# Fitting a nanobody to a winged helix-turn-helix protein

A lone cysteine, just after a run of methionines, marks a largely helical site on our target, an ArnR1-like winged helix-turn-helix domain-containing protein from Methanosarcinales. The binder is a nanobody. Every structure and binding outcome here is a computer prediction rather than a measurement.

Target sequence: MGNMRRGKLEIIVDILNVVRKSDATKTAIVYNANLNFNRANQYLIMMMCIGLVEKDINKYSITDLGSEYLHKINDVNMMFSLENNSF

Starting nanobody: QVQLQESGGGLVQPGGSLTLSCAASGYLRNILAVGWFRQAPGKENEGVAAINIRTGRTTYADSVKGRFTISRDNAKDTVYLRMNSLKPEDTAIYYCASLEAGSPFLFGLKYWGQGTQVTVSS

In silico complex, binder last:
Amino acid sequence: MGNMRRGKLEIIVDILNVVRKSDATKTAIVYNANLNFNRANQYLIMMMCIGLVEKDINKYSITDLGSEYLHKINDVNMMFSLENNSF
Amino acid sequence: QVQLQESGGGLVQPGGSLTLSCAASGYLRNILAVGWFRQAPGKENEGVAAINIRTGRTTYADSVKGRFTISRDNAKDTVYLRMNSLKPEDTAIYYCASLEAGSPFLFGLKYWGQGTQVTVSS
Repeated sequence: MGNMRRGKLEIIVDILNVVRKSDATKTAIVYNANLNFNRANQYLIMMMCIGLVEKDINKYSITDLGSEYLHKINDVNMMFSLENNSF
Repeated sequence: QVQLQESGGGLVQPGGSLTLSCAASGYLRNILAVGWFRQAPGKENEGVAAINIRTGRTTYADSVKGRFTISRDNAKDTVYLRMNSLKPEDTAIYYCASLEAGSPFLFGLKYWGQGTQVTVSS
């Protein structure tokens, strides 16, 4: 059903959740998304490349596309996990 | 299944240049981006450069910006990394990988080739 362990998708979602809350340095992303610097560099370069995040000087922010993507993923997660607990 | 094959590595002196190729075979319909990654001894992989297959936009690591250029050919099956002004710290095995759409809203890095060695030594 859902992904029971952190895979490649969960890393992307974790990064988006960090930068959605506030613009974040790479260091803040590493700590708050539980990554290392090399892993963060790998995902951030691809995420910027496809337009999920953007960088200004040394901070990363979520884009409109990134927000839409995260919203749709959260909607799917709510269907299978938290929605049942709310009833 | 998609296979990626890196080529173009070698031994160069500091200040030299190389061009790496990433050739893909198989089903590429859902490729969003292709990236180059490198692994030096005792380190984990890190991202070097990426190109958006749909738009052609490029992204670079700060350590290579201005020195490396990623590009693709018109057929979309080969991505290139032109590396100028090479430094000893660029010594690594270089891999290419694709970012693919899985289900409608899922992305992930896929397809690491065997890599190509780049050695920059004085």

Residues are numbered sequentially along each chain, not by an antibody scheme. All substitutions are in the binder, and each variant is built from and compared with the best design so far.

## CDR3 and CDR2 along the methionine-rich helix

Weaker or stronger: the binder with asparagine in place of Leu109? Weaker, by prediction. This CDR3 leucine rests against the target's Met46, whereas asparagine hydrogen-bonds to target Lys8. The polar bond seems a poor trade for hydrophobic packing, and leucine stays.

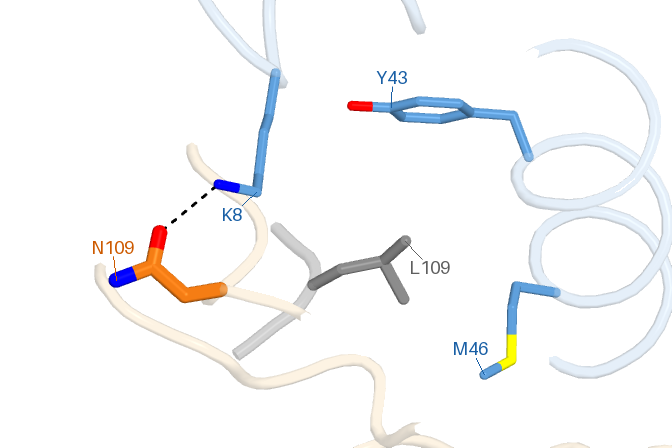
Asparagine (orange) in place of Leu109 (gray), with target Lys8, Tyr43 and Met46 (blue). The close-ups each come from a single predicted structure, whose polar contacts are dashed; only those that persist from model to model count as bonds in the text.

What happens to complex formation with phenylalanine in place of Asn52 and lysine in place of Phe107? It is predicted to be strongly disfavoured. In CDR2, Asn52 hydrogen-bonds to the backbone of target Cys49, while Phe107 in CDR3 lies against target Ile12, Ile50 and Tyr69. The variant cannot be placed reliably. Added bulk at 52 or a charge on that hydrophobic patch could be responsible.

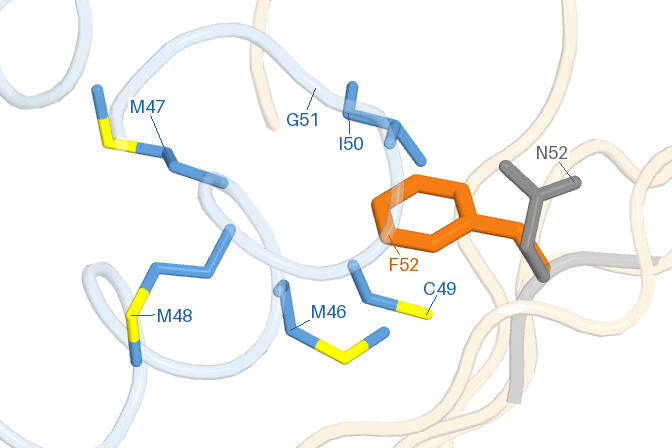
Phenylalanine in place of Asn52, overlaid on the earlier pose, with target Cys49 and Ile50.

Would you regret ordering glycine in place of Leu109? Probably, as predicted binding gets worse. No dependable structure emerges, but glycine has no side chain to cover target Met46 and may also loosen the loop.

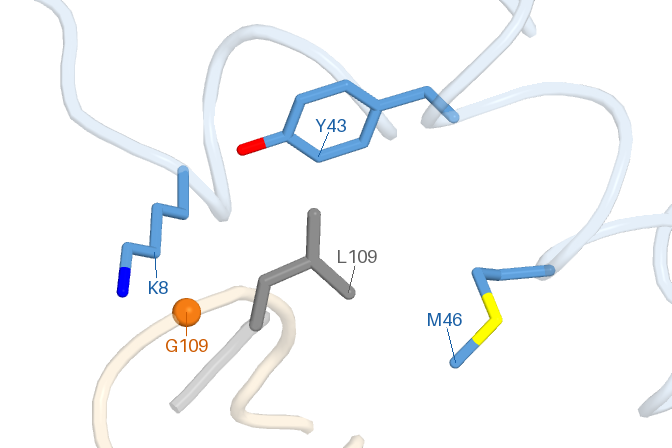
Glycine in place of Leu109, overlaid on the earlier pose, with target Lys8, Tyr43 and Met46.

With aspartate in place of Asn52, how well does the nanobody bind? Better than before, the prediction says, and this becomes the best design so far. Aspartate keeps asparagine's size and adds a negative charge, yet it loses the hydrogen bond and only grazes target Cys49 and Ile50. These contacts do not explain the gain.

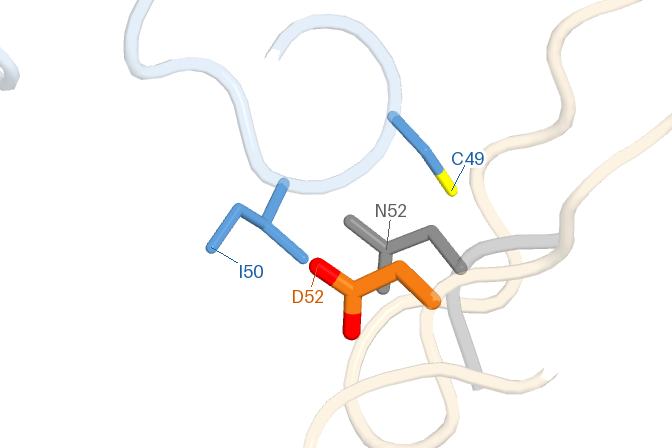
Aspartate in place of Asn52, with target Cys49 and Ile50.

What affinity change do you expect from threonine in place of Val34 and proline in place of Leu109? A decrease is predicted. Either residue at 34, in CDR1, just brushes target Met46. Leu109 now meets target Gln42, Tyr43 and Met46, and proline drops the methionine contact, a plausible cost. Elsewhere, binder Leu106 gains packing and a backbone hydrogen bond with target Tyr69, while binder Glu44 loses its hydrogen bond to target Asn41. Neither substitution is kept.

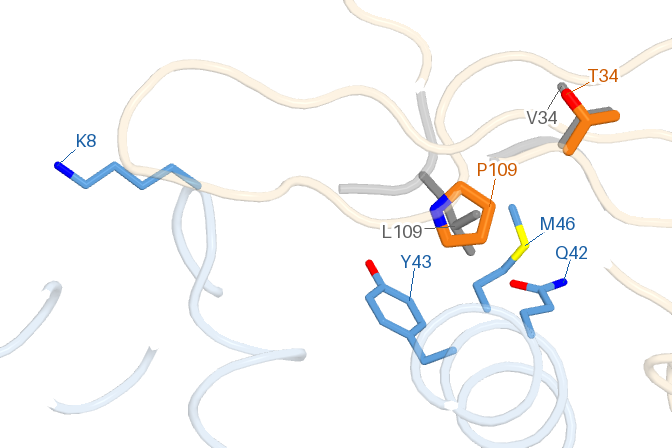
Proline in place of Leu109 and threonine in place of Val34, with target Gln42, Tyr43 and Met46.

## The target's Cys49 and the patch around Tyr69

Is binding weaker or stronger with leucine in place of Ala50 and arginine in place of Phe105? Much weaker, as modelled. Ala50 in CDR2 sits against target Cys49. Phe105 in CDR3 covers target Ile73 and Val76 and makes a backbone hydrogen bond with Tyr69. With no trustworthy structure for the variant, crowding and a misplaced charge both remain suspects.

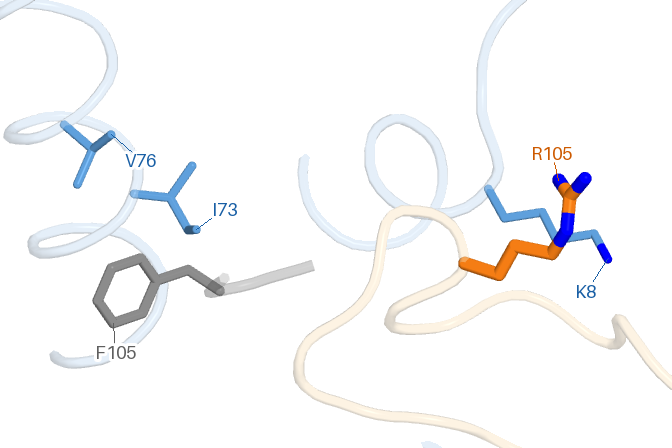
Arginine in place of Phe105, overlaid on the earlier pose, with target Lys8, Ile73 and Val76.

Can you predict how valine in place of Ala50 affects complex formation? It is computed to be strongly disfavoured, and the binder's position becomes uncertain. Since even this modest enlargement is costly, the space against target Cys49 probably fits little more than alanine's methyl group.

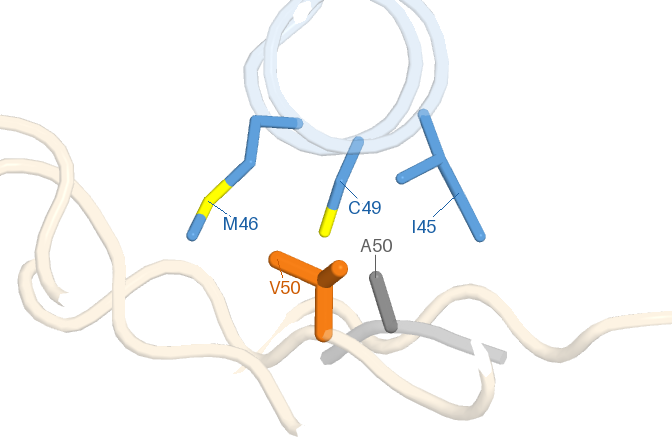
Valine in place of Ala50, with target Ile45, Met46 and Cys49.

Would you regret ordering leucine in place of Phe107 together with glutamate in place of Gly108? No, predicted binding improves, and both join Asp52 in the best design so far. Phe107 by now leans only on target Tyr69, whereas leucine reaches Ile12 too. Gly108 skims target Ile12 and Tyr43, while glutamate lies against Lys8. A better hydrophobic fit and attraction between opposite charges may both help, but their shares cannot be separated.

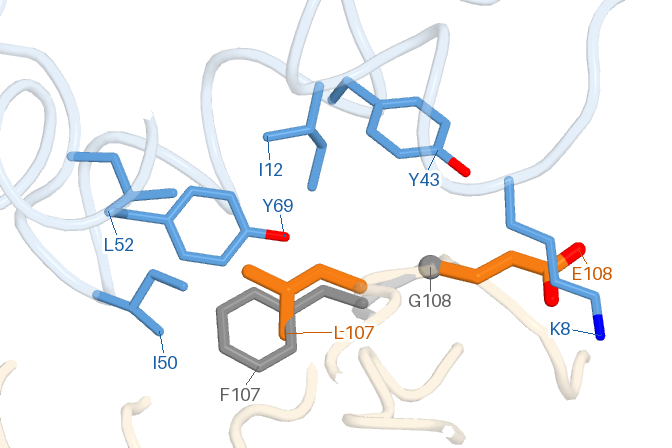
Leucine in place of Phe107 and glutamate in place of Gly108, with target Lys8, Ile12 and Tyr69.

## The CDR2 rim and the target's Met46

With valine in place of Arg57, how well does the nanobody bind? About as well as before, by prediction, so arginine stays. This CDR2 residue only skirts target Met48, Cys49 and Gly51, and valine still brushes Cys49. There seems little to lose here.

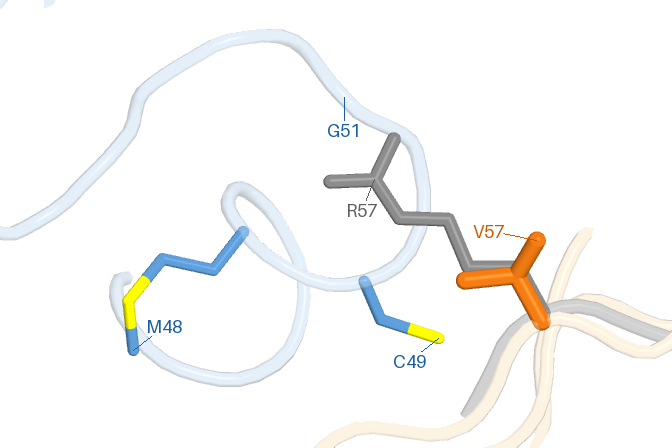
Valine in place of Arg57, with target Met48, Cys49 and Gly51.

What is the expected affinity change for methionine in place of Leu99? None to speak of. This CDR3 leucine contacts target Met46 and Ile50, while methionine contacts Tyr43 and Met46. One hydrophobic contact apparently offsets another, and leucine is retained.

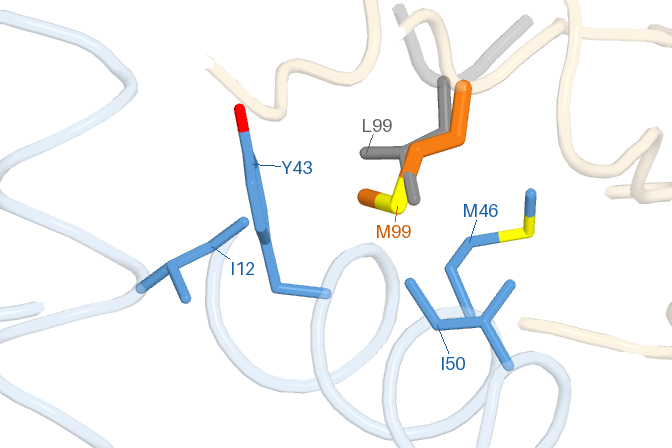
Methionine in place of Leu99, with target Tyr43, Met46 and Ile50.

Weaker or stronger: the binder with valine in place of Leu109? Weaker, in the prediction. Valine preserves the packing against target Gln42, Tyr43 and Met46 and a backbone hydrogen bond with Tyr43, but the binder's framework Asn45 loses its hydrogen bond to target Gln42. The shorter side chain may seat the nanobody less snugly.

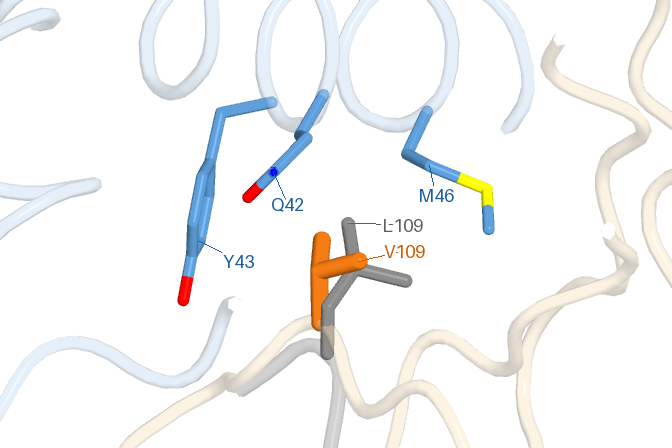
Valine in place of Leu109, with target Gln42, Tyr43 and Met46.

How does complex formation respond to isoleucine in place of Arg57 and leucine in place of Thr59? It is predicted to be strongly disfavoured, with no reliable binding arrangement. Unlike the peripheral Arg57, Thr59 in CDR2 nestles against target Ile45, Met48 and Cys49. Leucine may be too large there, though it is not tested alone.

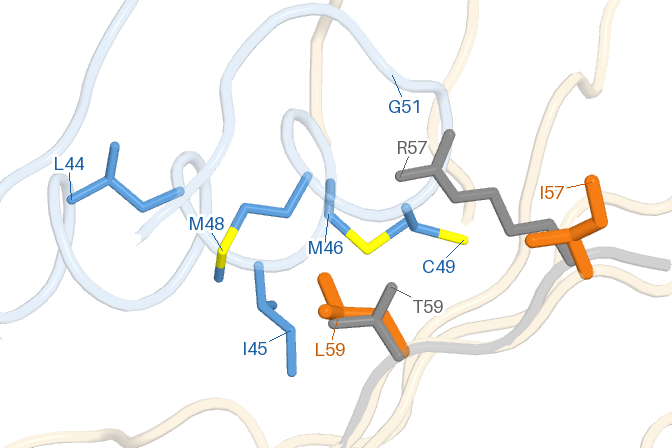
Leucine in place of Thr59 and isoleucine in place of Arg57, overlaid on the earlier pose, with target Ile45, Met48 and Cys49.

Is leucine in place of Arg57 something you would regret ordering? Not really, as predicted binding is about the same. Leucine retains only arginine's glancing contact with target Cys49, again suggesting a tolerant rim position. It is not carried forward.

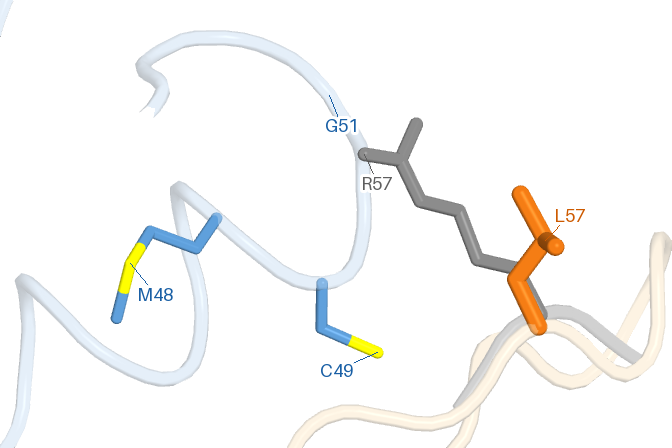
Leucine in place of Arg57, with target Met48, Cys49 and Gly51.

## Facing the target from Met46 to Ile50

With tryptophan in place of Ile51, how well does the nanobody bind? It is expected to bind about as well as before, and isoleucine stays. Either residue at this CDR2 position scarcely meets target Cys49, so the side chain may point away from the interface.

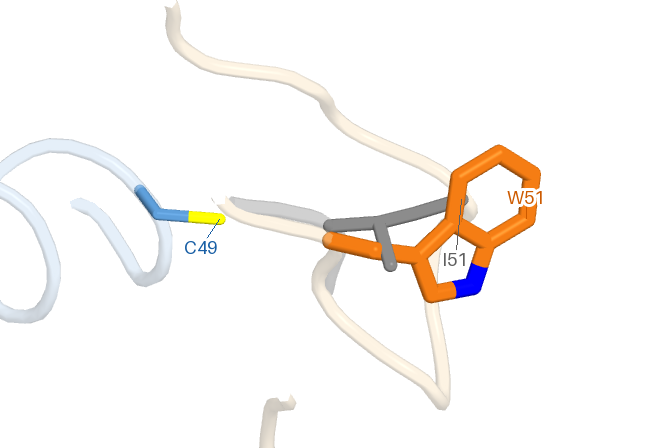
Tryptophan in place of Ile51, with target Cys49.

What is the expected affinity change for tryptophan in place of Asp52? A large decrease. Aspartate sits lightly beside target Cys49 and Ile50, and the variant finds no convincing fit. An aromatic ring probably lacks room here, consistent with the earlier variant carrying phenylalanine.

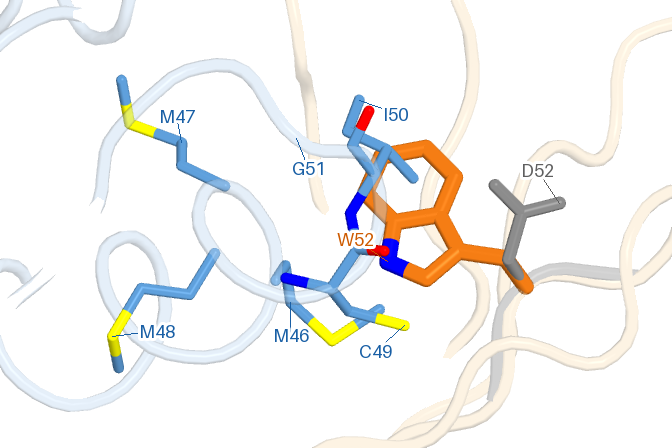
Tryptophan in place of Asp52, overlaid on the earlier pose, with target Cys49 and Ile50.

Is the binder weaker or stronger with arginine in place of Gly35? Far weaker, as computed. This CDR1 glycine lies just within reach of target Met46. The variant's placement is uncertain, but a long, charged side chain would plausibly collide with that hydrophobic surface.

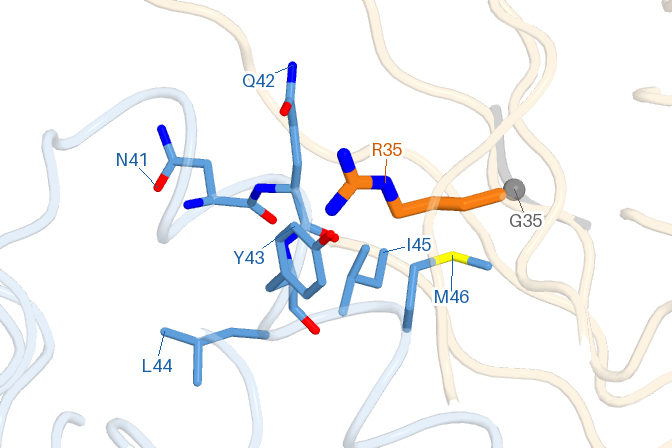
Arginine in place of Gly35, overlaid on the earlier pose, with target Gln42, Ile45 and Met46.

What do you predict for complex formation with valine in place of Asp52 and glycine in place of Leu99? It is modelled as strongly disfavoured. Leu99's packing on target Met46 and Ile50 gives way to faint contact with Cys49 and Ile50, and binder residue 52 now grazes only target Met48.

The whole nanobody shifts. Its Ala33 meets target Cys49, its Arg57 forms a salt bridge with target Glu54, and its Thr59 hydrogen-bonds to target Tyr60. Meanwhile its framework Phe37 leaves target Gln42 and Met46, and its Asn45 loses a backbone hydrogen bond with target Asn38. Removing leucine may unseat the binder, but valine could contribute too.

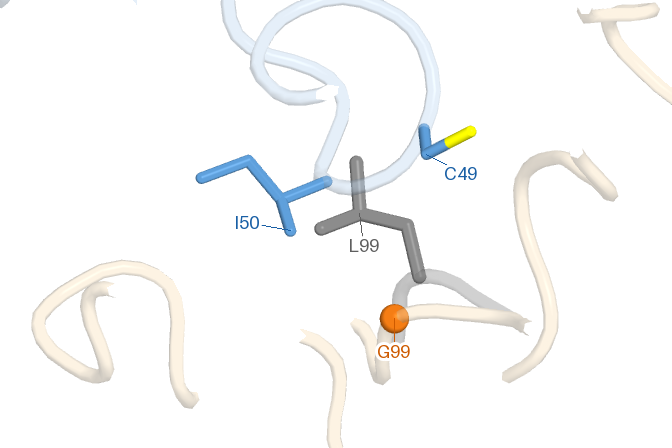
Glycine in place of Leu99, with the earlier binder overlaid on the new pose beside target Cys49 and Ile50.

## The whole interface

The best design overall has aspartate in place of Asn52, leucine in place of Phe107 and glutamate in place of Gly108. It is predicted to bind far better than the start, with moderate confidence in the modelled interface.

Final nanobody: QVQLQESGGGLVQPGGSLTLSCAASGYLRNILAVGWFRQAPGKENEGVAAIDIRTGRTTYADSVKGRFTISRDNAKDTVYLRMNSLKPEDTAIYYCASLEAGSPFLLELKYWGQGTQVTVSS

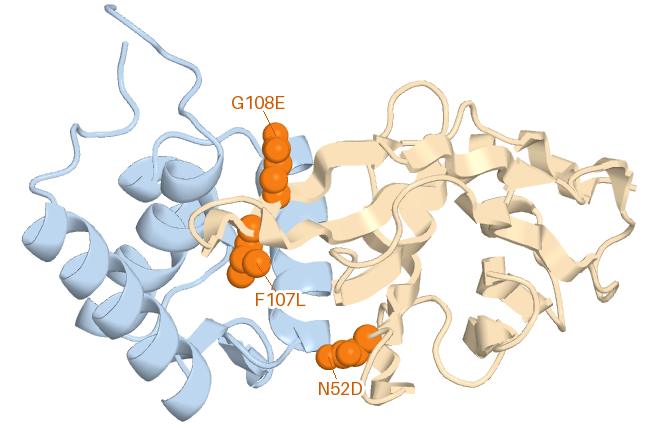
The final complex, with the target pale blue, the binder pale orange and the substituted side chains as orange spheres.

The predictions favour a binder that covers the target's Met46 with hydrophobic side chains: Phe37 from its framework, leucine or methionine at 99, and leucine at 109, which outperforms every replacement tried. In CDR3, they favour keeping Phe105 over target Ile73 and Val76, and pairing Leu107, against target Ile12 and Tyr69, with Glu108 beside target Lys8. The binder's Glu44 and Asn45 add hydrogen bonds along target Asn38, Asn41 and Gln42, though neither is varied.

Around target Cys49, the predictions favour compact binder residues: Ala50, Asp52 and probably Thr59. Binder positions 51 and 57 tolerate the single substitutions tried, without gain. The changes to avoid, on this computed evidence, are added bulk at 35, 50 or 52, a smaller side chain at 109 and, less certainly, glycine at 99 or positive charge at 105 or 107.